# Reading an antibody interface with PilH

The target is the bacterial twitching motility response regulator PilH: MAAIHTVLIADDSDTQLLHLKSILEAAGYQTITANSGNEAISLSQTLSPDAIMLDIVMEDGDGYKACRTIKKNPETINTPIIMVSSKSNPVDKQWARQLGATDYIVKPYENSEVLEKLQAI

The starting binder is an antibody Fv: VH: QVQLVQSGAEVKKPGSSVKVSCKASGGTFSLYAISWVRQAPGQGLEYLGEVNPTYDVTNYNKKFKGRVTITADKSTSTAYMELSSLRSEDTAVYYCARIGISDSGKIIPFAYWGQGTMVTVSS VL: DVVMTQSPLSLPVTLGQPASISCRSSQSRLASQLPLGLNWFQQRPGQSPRRLIYKASNRASGVPDRFSGSGSGTDFTLKISRVEAEDVGVYYCMQLLRFPFTFGQGTKLEIK

Predicted structure:
Amino acid sequence: MAAIHTVLIADDSDTQLLHLKSILEAAGYQTITANSGNEAISLSQTLSPDAIMLDIVMEDGDGYKACRTIKKNPETINTPIIMVSSKSNPVDKQWARQLGATDYIVKPYENSEVLEKLQAI
Amino acid sequence: QVQLVQSGAEVKKPGSSVKVSCKASGGTFSLYAISWVRQAPGQGLEYLGEVNPTYDVTNYNKKFKGRVTITADKSTSTAYMELSSLRSEDTAVYYCARIGISDSGKIIPFAYWGQGTMVTVSS
Amino acid sequence: DVVMTQSPLSLPVTLGQPASISCRSSQSRLASQLPLGLNWFQQRPGQSPRRLIYKASNRASGVPDRFSGSGSGTDFTLKISRVEAEDVGVYYCMQLLRFPFTFGQGTKLEIK
């Protein structure tokens, strides 16, 4: 409902995280960064981001667990989550949707795709 | 009105373990993270970690490297912090804390604090 | 870990006069994000900490308007416009942006 100003991004690769951060900040978003799914869960409750972008493959598959956990909490259930992954097959996208993800971005992505997905919320 | 009530003071010997409880009343316990913070006598505050009771998801400060375990029991609305292999420098007041929700529905971190539990480690 | 450095560590103040406490982050790379997670806490003698300021400048519910927070980048300030006797205690800044969350060393406010 509110406009998106603050986006939490989670990826265990510092290179990937900084890349996504630069895209969002150049477009005027504020970012919160996390290096794991557990950290993303904690920060979603602590800092109340307007949207969340989660890498699926973090060192033990944390992205799916993080999405499920965030979507089960009444305080964060309505926070849109966009999954980000190198996996492009329909099974992975369907599973993300079943866990409550709002949308899905396949790596490698264009800067415009990231921004369009956030704006579509 | 959320209230966090902690277990009583403990005196422990080095090498043993302590388990501090934090019982929540009022509001919804099982849906929110409970955090633990300690304060050595005359010193500042130090974050230990947290648990999300819904999925038993934990985050620990790596400084405590395998010595701290934080758990929750939804049936009793109680979180626990266990610290093992106690040392004299673990002497501190241990606090639990939880998020709050503002009138507008915003999450307010560290809004509610327990009264603290003094843990003394002496030989 | 992100180090939060407070100054001064001891702050004697005459009753009724203003007080100012600064907090600085070790991590310049977090400068654009820090206001989102910068909090101030008060701990009165013998009591649990109490949150005063969140998101760098927002007063928590029930906190008197003589308390204000400001700052950006890596540098933040807590101000008390007129110190009252009940303000005695230790004040901590805390960053809630990167794990593990970290506090400043604390600033002990005393009445002269």
């Amino acid at each position: 409902m509110a406009a998106i100003h603050t986006v939490l991004i989670a990826d265990d690769s510092d290179t990937q995280l900084l890349h996504l951060k630069s895209i969002l900040e150049a477009a005027g978003y504020q970012t919160i960064t996390a290096n794991s799914g557990n950290e993303a869960i904690s920060l979603s409750q602590t800092l109340s981001p307007d949207a969340i972008m989660l890498d699926i493959v973090m060192e033990d598959g944390d992205g799916y667990k993080a999405c499920r956990t965030i979507k089960k909490n009444p305080e964060t259930i309505n926070t849109p989550i966009i999954m980000v992954s190198s996996k492009s097959n329909p099974v992975d996208k369907q599973w993300a949707r079943q866990l409550g993800a709002t949308d899905y971005i396949v790596k490698p992505y264009e800067n415009s795709e990231v921004l369009e997905k956030l704006q579509a919320i | 009105q959320v209230q966090l009530v902690q277990s009583g003071a403990e005196v422990k010997k080095p090498g043993s373990s302590v388990k501090v409880s934090c019982k929540a009343s009022g509001g919804t316990f099982s849906l929110y993270a409970i955090s633990w913070v300690r304060q050595a006598p005359g010193q500042g505050l130090e974050y230990l970690g947290e648990v999300n009771p819904t999925y038993d998801v934990t985050n620990y400060n790596k400084k405590f490297k395998g010595r701290v375990t934080i758990t929750a029991d939804k049936s009793t609305s109680t979180a626990y912090m266990e610290l093992s292999s106690l040392r004299s420098e673990d002497t501190a007041v241990y606090y639990c804390a939880r998020i709050g929700i503002s009138d507008s529905g915003k999450i307010i971190p560290f809004a509610y604090w327990g009264q603290g539990t003094m843990v003394t480690v002496s030989s | 870990d992100v180090v939060m450095t407070q100054s001064p560590l001891s702050l004697p103040v005459t009753l009724g006069q203003p007080a100012s406490i600064s907090c600085r982050s070790s991590q310049s790379r977090l400068a654009s994000q820090l206001p989102l997670g910068l909090n101030w806490f008060q701990q009165r003698p013998g009591q649990s900490p109490r949150r005063l300021i969140y998101k760098a400048s927002n007063r928590a519910s029930g906190v008197p308007d003589r308390f204000s927070g400001s700052g950006s980048g890596t540098d933040f300030t807590l101000k008390i416009s007129r110190v009252e006797a009940e303000d005695v205690g230790v004040y901590y800044c805390m960053q809630l942006l990167r794990f593990p969350f970290t506090f400043g060393q604390g600033t002990k406010l005393e009445i002269k």

The site includes PilH's strand at Q30 to T33, a helical stretch from N38 to L47, and a helix and loop running from R68 to T76. VL meets the strand, VH meets the helix and loop, and both share the helical stretch.

Binder residues always carry VH or VL, and all other residues belong to PilH. Numbering is sequential along each chain, without an antibody numbering scheme. All structures and binding effects here come from computation rather than measurement. Each mutant is made from, and compared with, the working design, meaning the best one so far.

## VH I101Y

Is VH I101Y likely to make the binder stickier toward PilH? No, likely less sticky, so the starting design stays.

This CDR-H3 isoleucine rests against E75. The larger tyrosine may fit poorly there, but the mutant has no reliably modelled pose, so contacts cannot settle the cause.

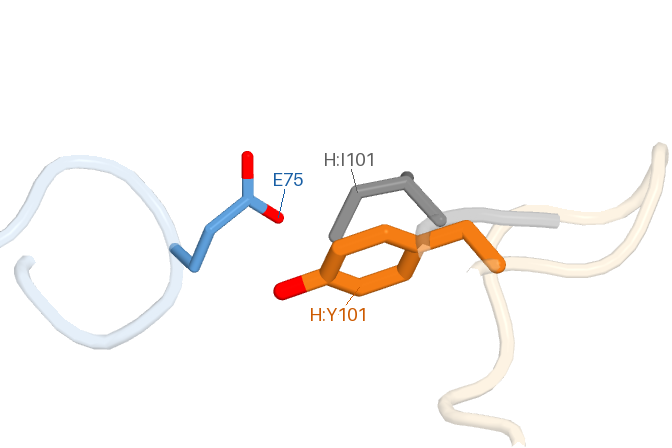
VH I101Y beside PilH E75, with the old side chain gray, the new one orange and the target blue. Throughout, dashed lines are the polar contacts of just the one model drawn; a bond that most other predictions lack is treated as absent in the text.

## VH T54I

Would VH T54I be expected to raise or lower binding? Raise it, most likely, and by a large margin. This mutant becomes the working design.

Threonine at this CDR-H2 position has no lasting contact with PilH, whereas isoleucine lies against T69 and K72. Replacing the hydroxyl with a larger hydrocarbon group plausibly covers T69's methyl group and K72's carbon chain, since even polar residues offer nonpolar surface. The predicted gain comes although VL Q33 loses touch with T31.

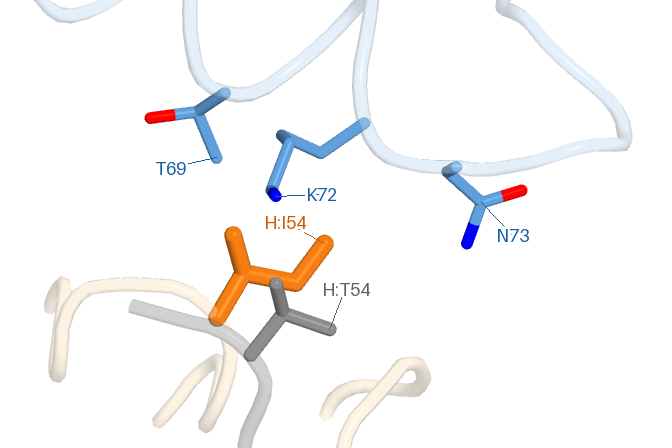
VH T54I with PilH T69, K72 and N73.

## VH Y55V and VH I101L

Are VH Y55V and VH I101L predicted to leave PilH bound more firmly? No, far less firmly in the prediction, and neither is kept.

The CDR-H2 tyrosine spans R68, T69 and K72, but the shorter valine misses R68. In CDR-H3, leucine preserves the contact with E75. Elsewhere, VH L31 loses its backbone hydrogen bond to N73, VH I54 leaves T69 and VH V57 leaves N38. This wider loosening may outweigh new hydrogen bonds from VL S32 to K21 and VL Q33 to T33, though neither substitution can be blamed alone.

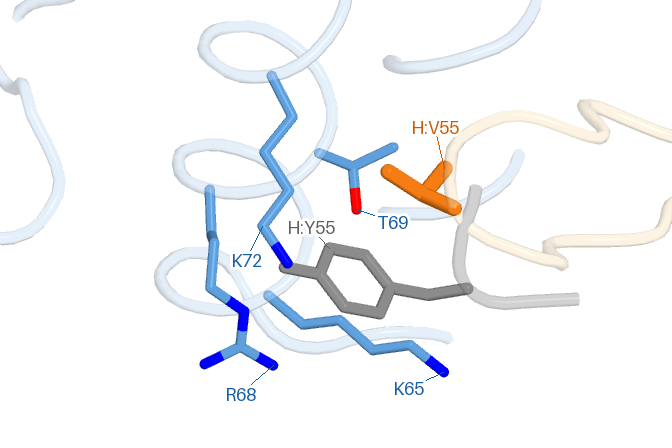
VH Y55V with PilH K65, R68, T69 and K72.

## VH T58R and VL L36F

Are VH T58R and VL L36F likely to make a stickier binder? No, likely a less sticky one, so both are dropped.

The CDR-H2 arginine keeps threonine's hydrogen bond to N38, which uses the binder's backbone. In CDR-L1, leucine sits against Q30 and I32, while phenylalanine only grazes T6, Q30 and L47. VL Q33 regains T31. A poorer fit for the rigid ring is a reasonable explanation, but arginine may contribute too.

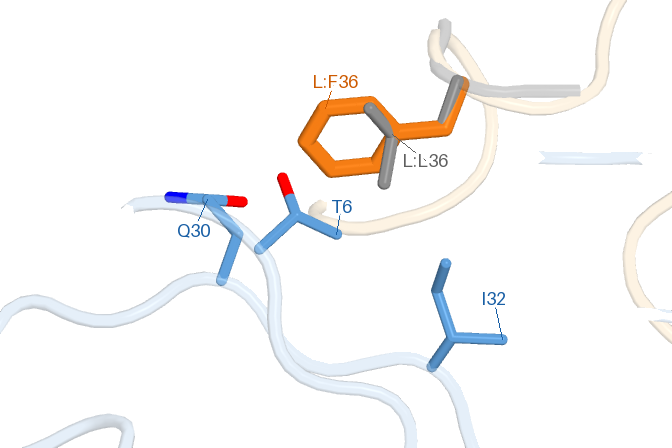
VL L36F with PilH T6, Q30 and I32.

## VH N52D and VH Y55F

Is VH N52D with VH Y55F expected to raise or lower binding? Lower it, most likely, and sharply. The working design stands.

In CDR-H2, the asparagine lightly brushes I41, Q45 and T69, and the tyrosine covers R68, T69 and K72. The substitutions add a negative charge and remove a hydroxyl, respectively. Either could matter, but the mutant's placement is too uncertain to tell us.

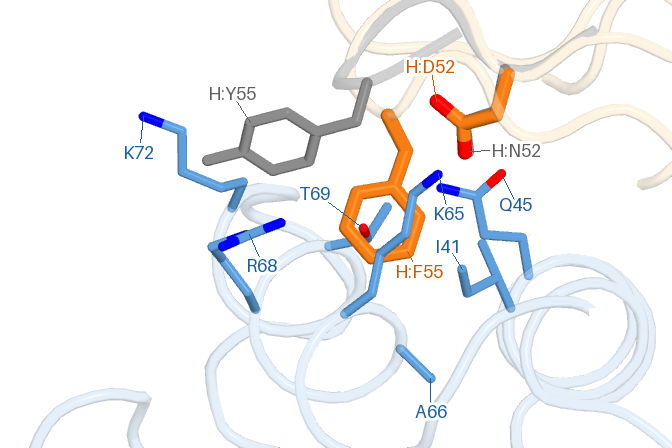
VH Y55F and VH N52D laid onto the earlier design's pose, with PilH residues including I41, Q45, R68, T69 and K72.

## VH Y55D and VL F99L

Is PilH predicted to be held more firmly with VH Y55D and VL F99L? Yes, more firmly by prediction, and both enter the working design.

Aspartate replaces the tyrosine's packing with salt bridges to R68 and K72 and a hydrogen bond to T69, a sensible match for this basic patch. In CDR-L3, leucine gives up phenylalanine's contacts with S42 and L43 but stays against E39, bonding to it through the binder's backbone. VL R98 also gains a salt bridge to E39, and VL F101 reaches T46. Better charge pairing may explain the gain, which belongs to the substitutions jointly.

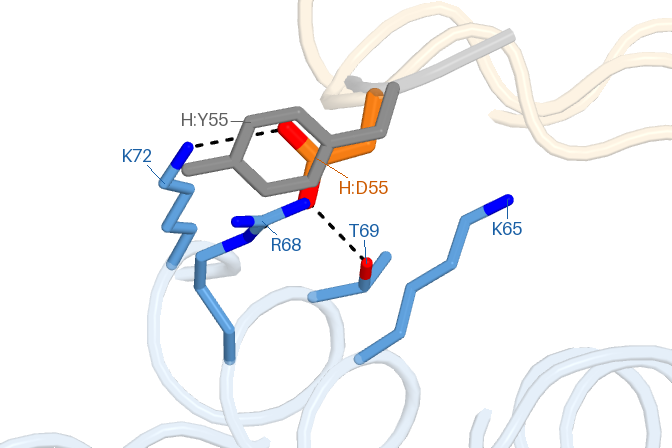
VH Y55D with PilH K65, R68, T69 and K72.

## VH L31N and VL L97V

Are VH L31N and VL L97V likely to make the binder stickier? Yes, likely stickier, and both are carried forward.

In CDR-H1, asparagine retains leucine's contact with P74 and its backbone hydrogen bond to N73, and its backbone now bonds to Q45 too. In CDR-L3, valine skims T33, L43 and L47 as leucine does, and also brushes E39. The added bond may reflect a better-seated loop, but the pair's effects cannot be separated.

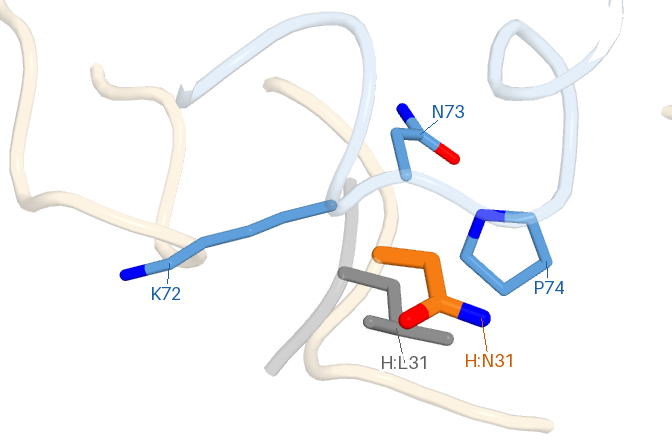
VH L31N with PilH K72, N73 and P74.

## VH D55N and VH I107N

Would VH D55N with VH I107N be expected to raise or lower binding? Neither; it would likely stay about the same, and the working design remains.

Neutralizing the aspartate removes its salt bridge to K72 and hydrogen bond to T69, leaving simple contact with T69. VH I54 also loses K72. In CDR-H3, asparagine keeps isoleucine's contact with Q45 and adds hydrogen bonds to Q45's backbone and, through its own backbone, to S48. VH N31 also reaches E75. Gains may offset losses, or the salt bridge may be worth little.

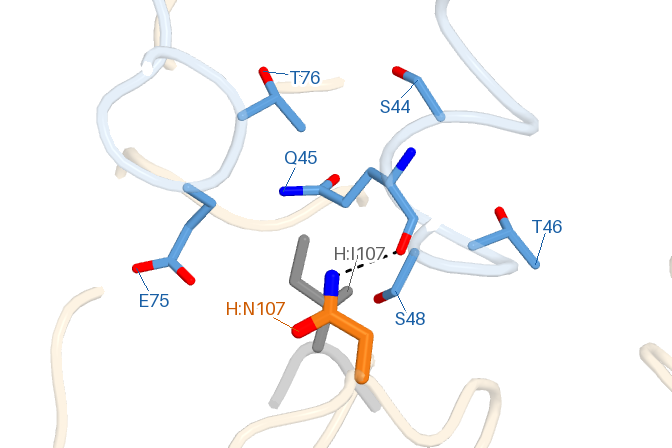
VH I107N with PilH S44, Q45, T46, S48, E75 and T76.

## VH P109M

Is VH P109M predicted to leave PilH bound more firmly? No, about as firmly in the prediction, so proline stays.

This CDR-H3 proline rests on T46, while methionine finds no consistent partner. VH I99 and VH I107 lose Q45, but VH I101 gains a backbone-to-backbone hydrogen bond with T46. Without proline's constraint, the loop may find a comparable arrangement.

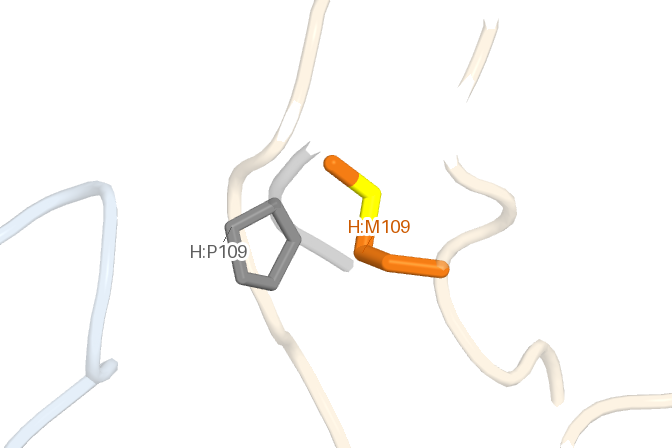
VH P109M, with the old binder laid onto the new pose and no PilH residue close enough to draw.

## VL L36W and VL L99Y

Is the binder likely to be stickier with VL L36W and VL L99Y? No, likely far less sticky, and both leucines remain.

Tryptophan lies against H5 and T6 instead of Q30 and I32, while tyrosine preserves the contacts with E39. Hydrogen bonds vanish along the strand, from VL S32 to Q30 and from VL Q33 and VL R98 to T33. As with phenylalanine earlier, a ring replacing VL L36 may unseat CDR-L1, though neither mutant tests that alone.

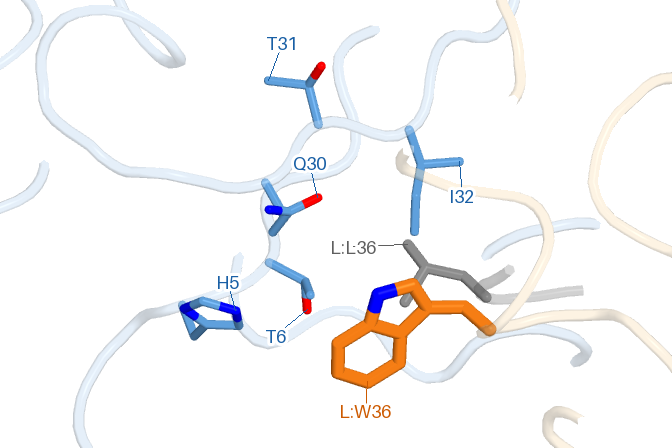
VL L36W with PilH H5, T6, Q30, T31 and I32.

## VH N52S and VL F101H

Would VH N52S and VL F101H be expected to raise or lower binding? Neither, most likely, so the working design is unchanged.

Serine loses asparagine's faint contacts with I41 and Q45. In CDR-L3, histidine only brushes L43, where phenylalanine sits snugly. Meanwhile, VL Q33 gains a hydrogen bond to K21, and VL R98 shifts its hydrogen bonding from T33 to N35. The interface seems able to absorb these exchanges.

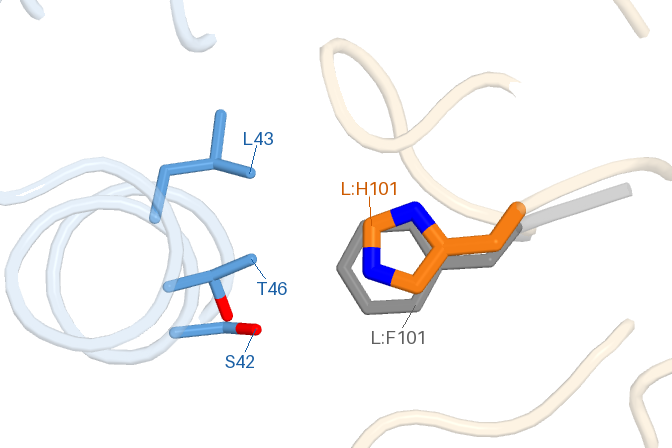
VL F101H with PilH S42, L43 and T46.

## VH N52F and VH I54T

Are VH N52F and VH I54T expected to give a firmer hold on PilH? No, the predicted hold is about the same, and neither is adopted.

Threonine keeps K72 and hydrogen-bonds to N73 but lacks isoleucine's contact with T69. Phenylalanine settles against I41, S42 and Q45, a surface that asparagine hardly reaches. Given the large earlier effect of VH T54I, the ring may be compensating for its reversal, or isoleucine may matter less among its present neighbours.

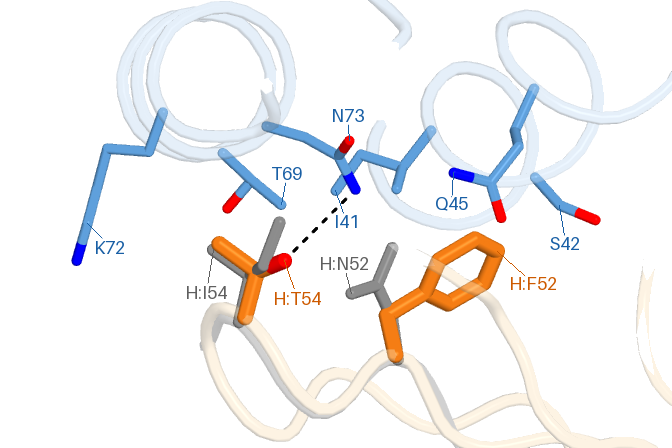
VH I54T and VH N52F with PilH I41, S42, Q45, T69, K72 and N73.

## VH I107K and VL G37W

Are VH I107K and VL G37W likely to add stickiness? No, it is likely about unchanged, and the working design stays.

Lysine trades contact with Q45 for a salt bridge to E75. In CDR-L1, tryptophan leans on L47, which glycine scarcely meets. VL R98 gains a hydrogen bond to N35, but VL S32 loses its bond to Q30, VL L36 leaves I32 and VL L96 leaves T46. The new contacts appear to be paid for with old ones.

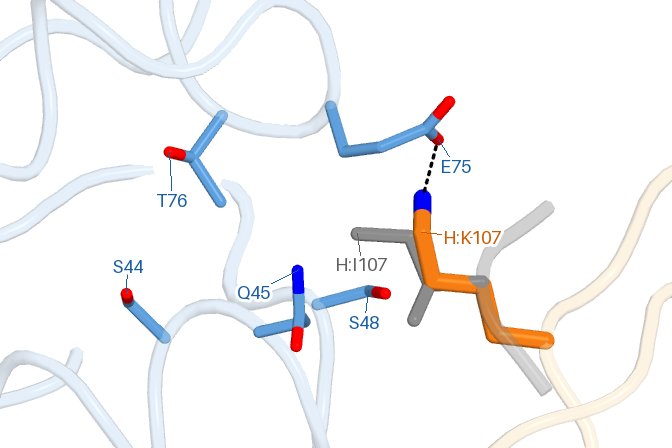
VH I107K with PilH S44, Q45, S48, E75 and T76.

## VH I107V and VL Q33E

Is VH I107V with VL Q33E predicted to raise or lower binding? Neither; computed binding is much the same, so the pair is set aside.

The smaller valine loosens contact with Q45, just grazing it and S48. In CDR-L1, glutamate keeps glutamine's hydrogen bond to T33, adds bonding to that residue's backbone, lies along I32 and T33, and forms a salt bridge with K21. Lost VH packing, or the cost of stripping water from a charge, may cancel these additions.

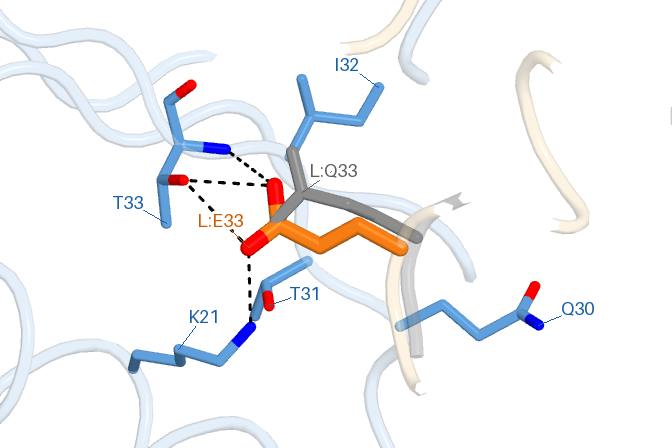
VL Q33E with PilH K21, Q30, T31, I32 and T33.

## VH N52R

Is VH N52R expected to leave PilH bound more firmly than the working design does? No, about as firmly by prediction, and asparagine is retained.

Arginine turns faint contacts into packing against I41 and a hydrogen bond to Q45. VH N31 gains E75, and VL Q33 gains I32. However, VH I54 loses K72, and VH D55 loses its bonds to T69 and K72, suggesting a trade between neighbouring parts of CDR-H2.

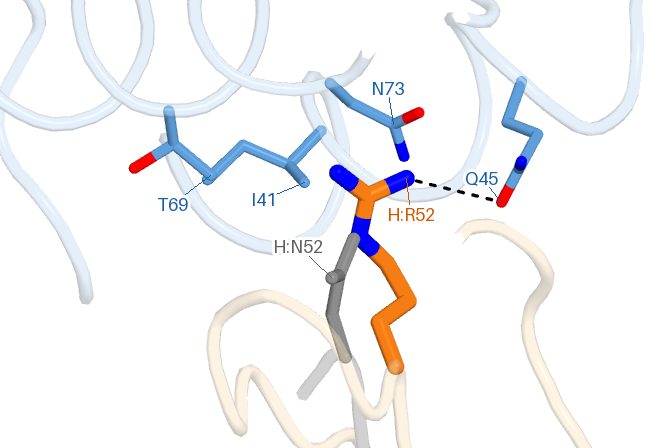
VH N52R with PilH I41, Q45, T69 and N73.

## What PilH wants from a binder

The best design overall carries VH L31N, VH T54I, VH Y55D, VL L97V and VL F99L: VH: QVQLVQSGAEVKKPGSSVKVSCKASGGTFSNYAISWVRQAPGQGLEYLGEVNPIDDVTNYNKKFKGRVTITADKSTSTAYMELSSLRSEDTAVYYCARIGISDSGKIIPFAYWGQGTMVTVSS VL: DVVMTQSPLSLPVTLGQPASISCRSSQSRLASQLPLGLNWFQQRPGQSPRRLIYKASNRASGVPDRFSGSGSGTDFTLKISRVEAEDVGVYYCMQLVRLPFTFGQGTKLEIK

It is predicted to bind far better than the starting design, and its interface is modelled with confidence.

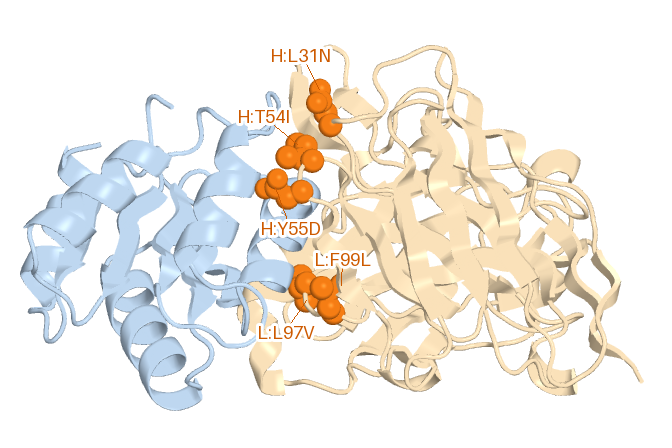
The whole final complex, with PilH pale blue, the binder pale orange and side chains that differ from the start as orange spheres.

The predictions most clearly favor the nonpolar VH I54 against T69 and K72, the only gain traced to a single substitution. Beside it they favor the small, acidic VH D55, although a mutant with asparagine there does about as well. The polar VH N31 near P74 and the aliphatic VL V97 and VL L99 near E39 are also favored, with evidence that, as for VH D55, comes from paired substitutions.

Around these, the modelled interface rests on hydrogen bonds from VH Y32 to E75, VH E50 to S42, and VH T58 and VH N59 to N38. VL R98 pairs its positive charge with E39, and the aliphatic VL L36 fits against Q30 and I32.

The predictions argue against tyrosine in place of VH I101 and, less directly, against aromatic rings at VL L36. They also disfavor VH Y55V with VH I101L, and VH N52D with VH Y55F. Several other replacements at VH N52 and VH I107 are tolerated without predicted gain, so a new contact is best judged together with what its neighbours give up.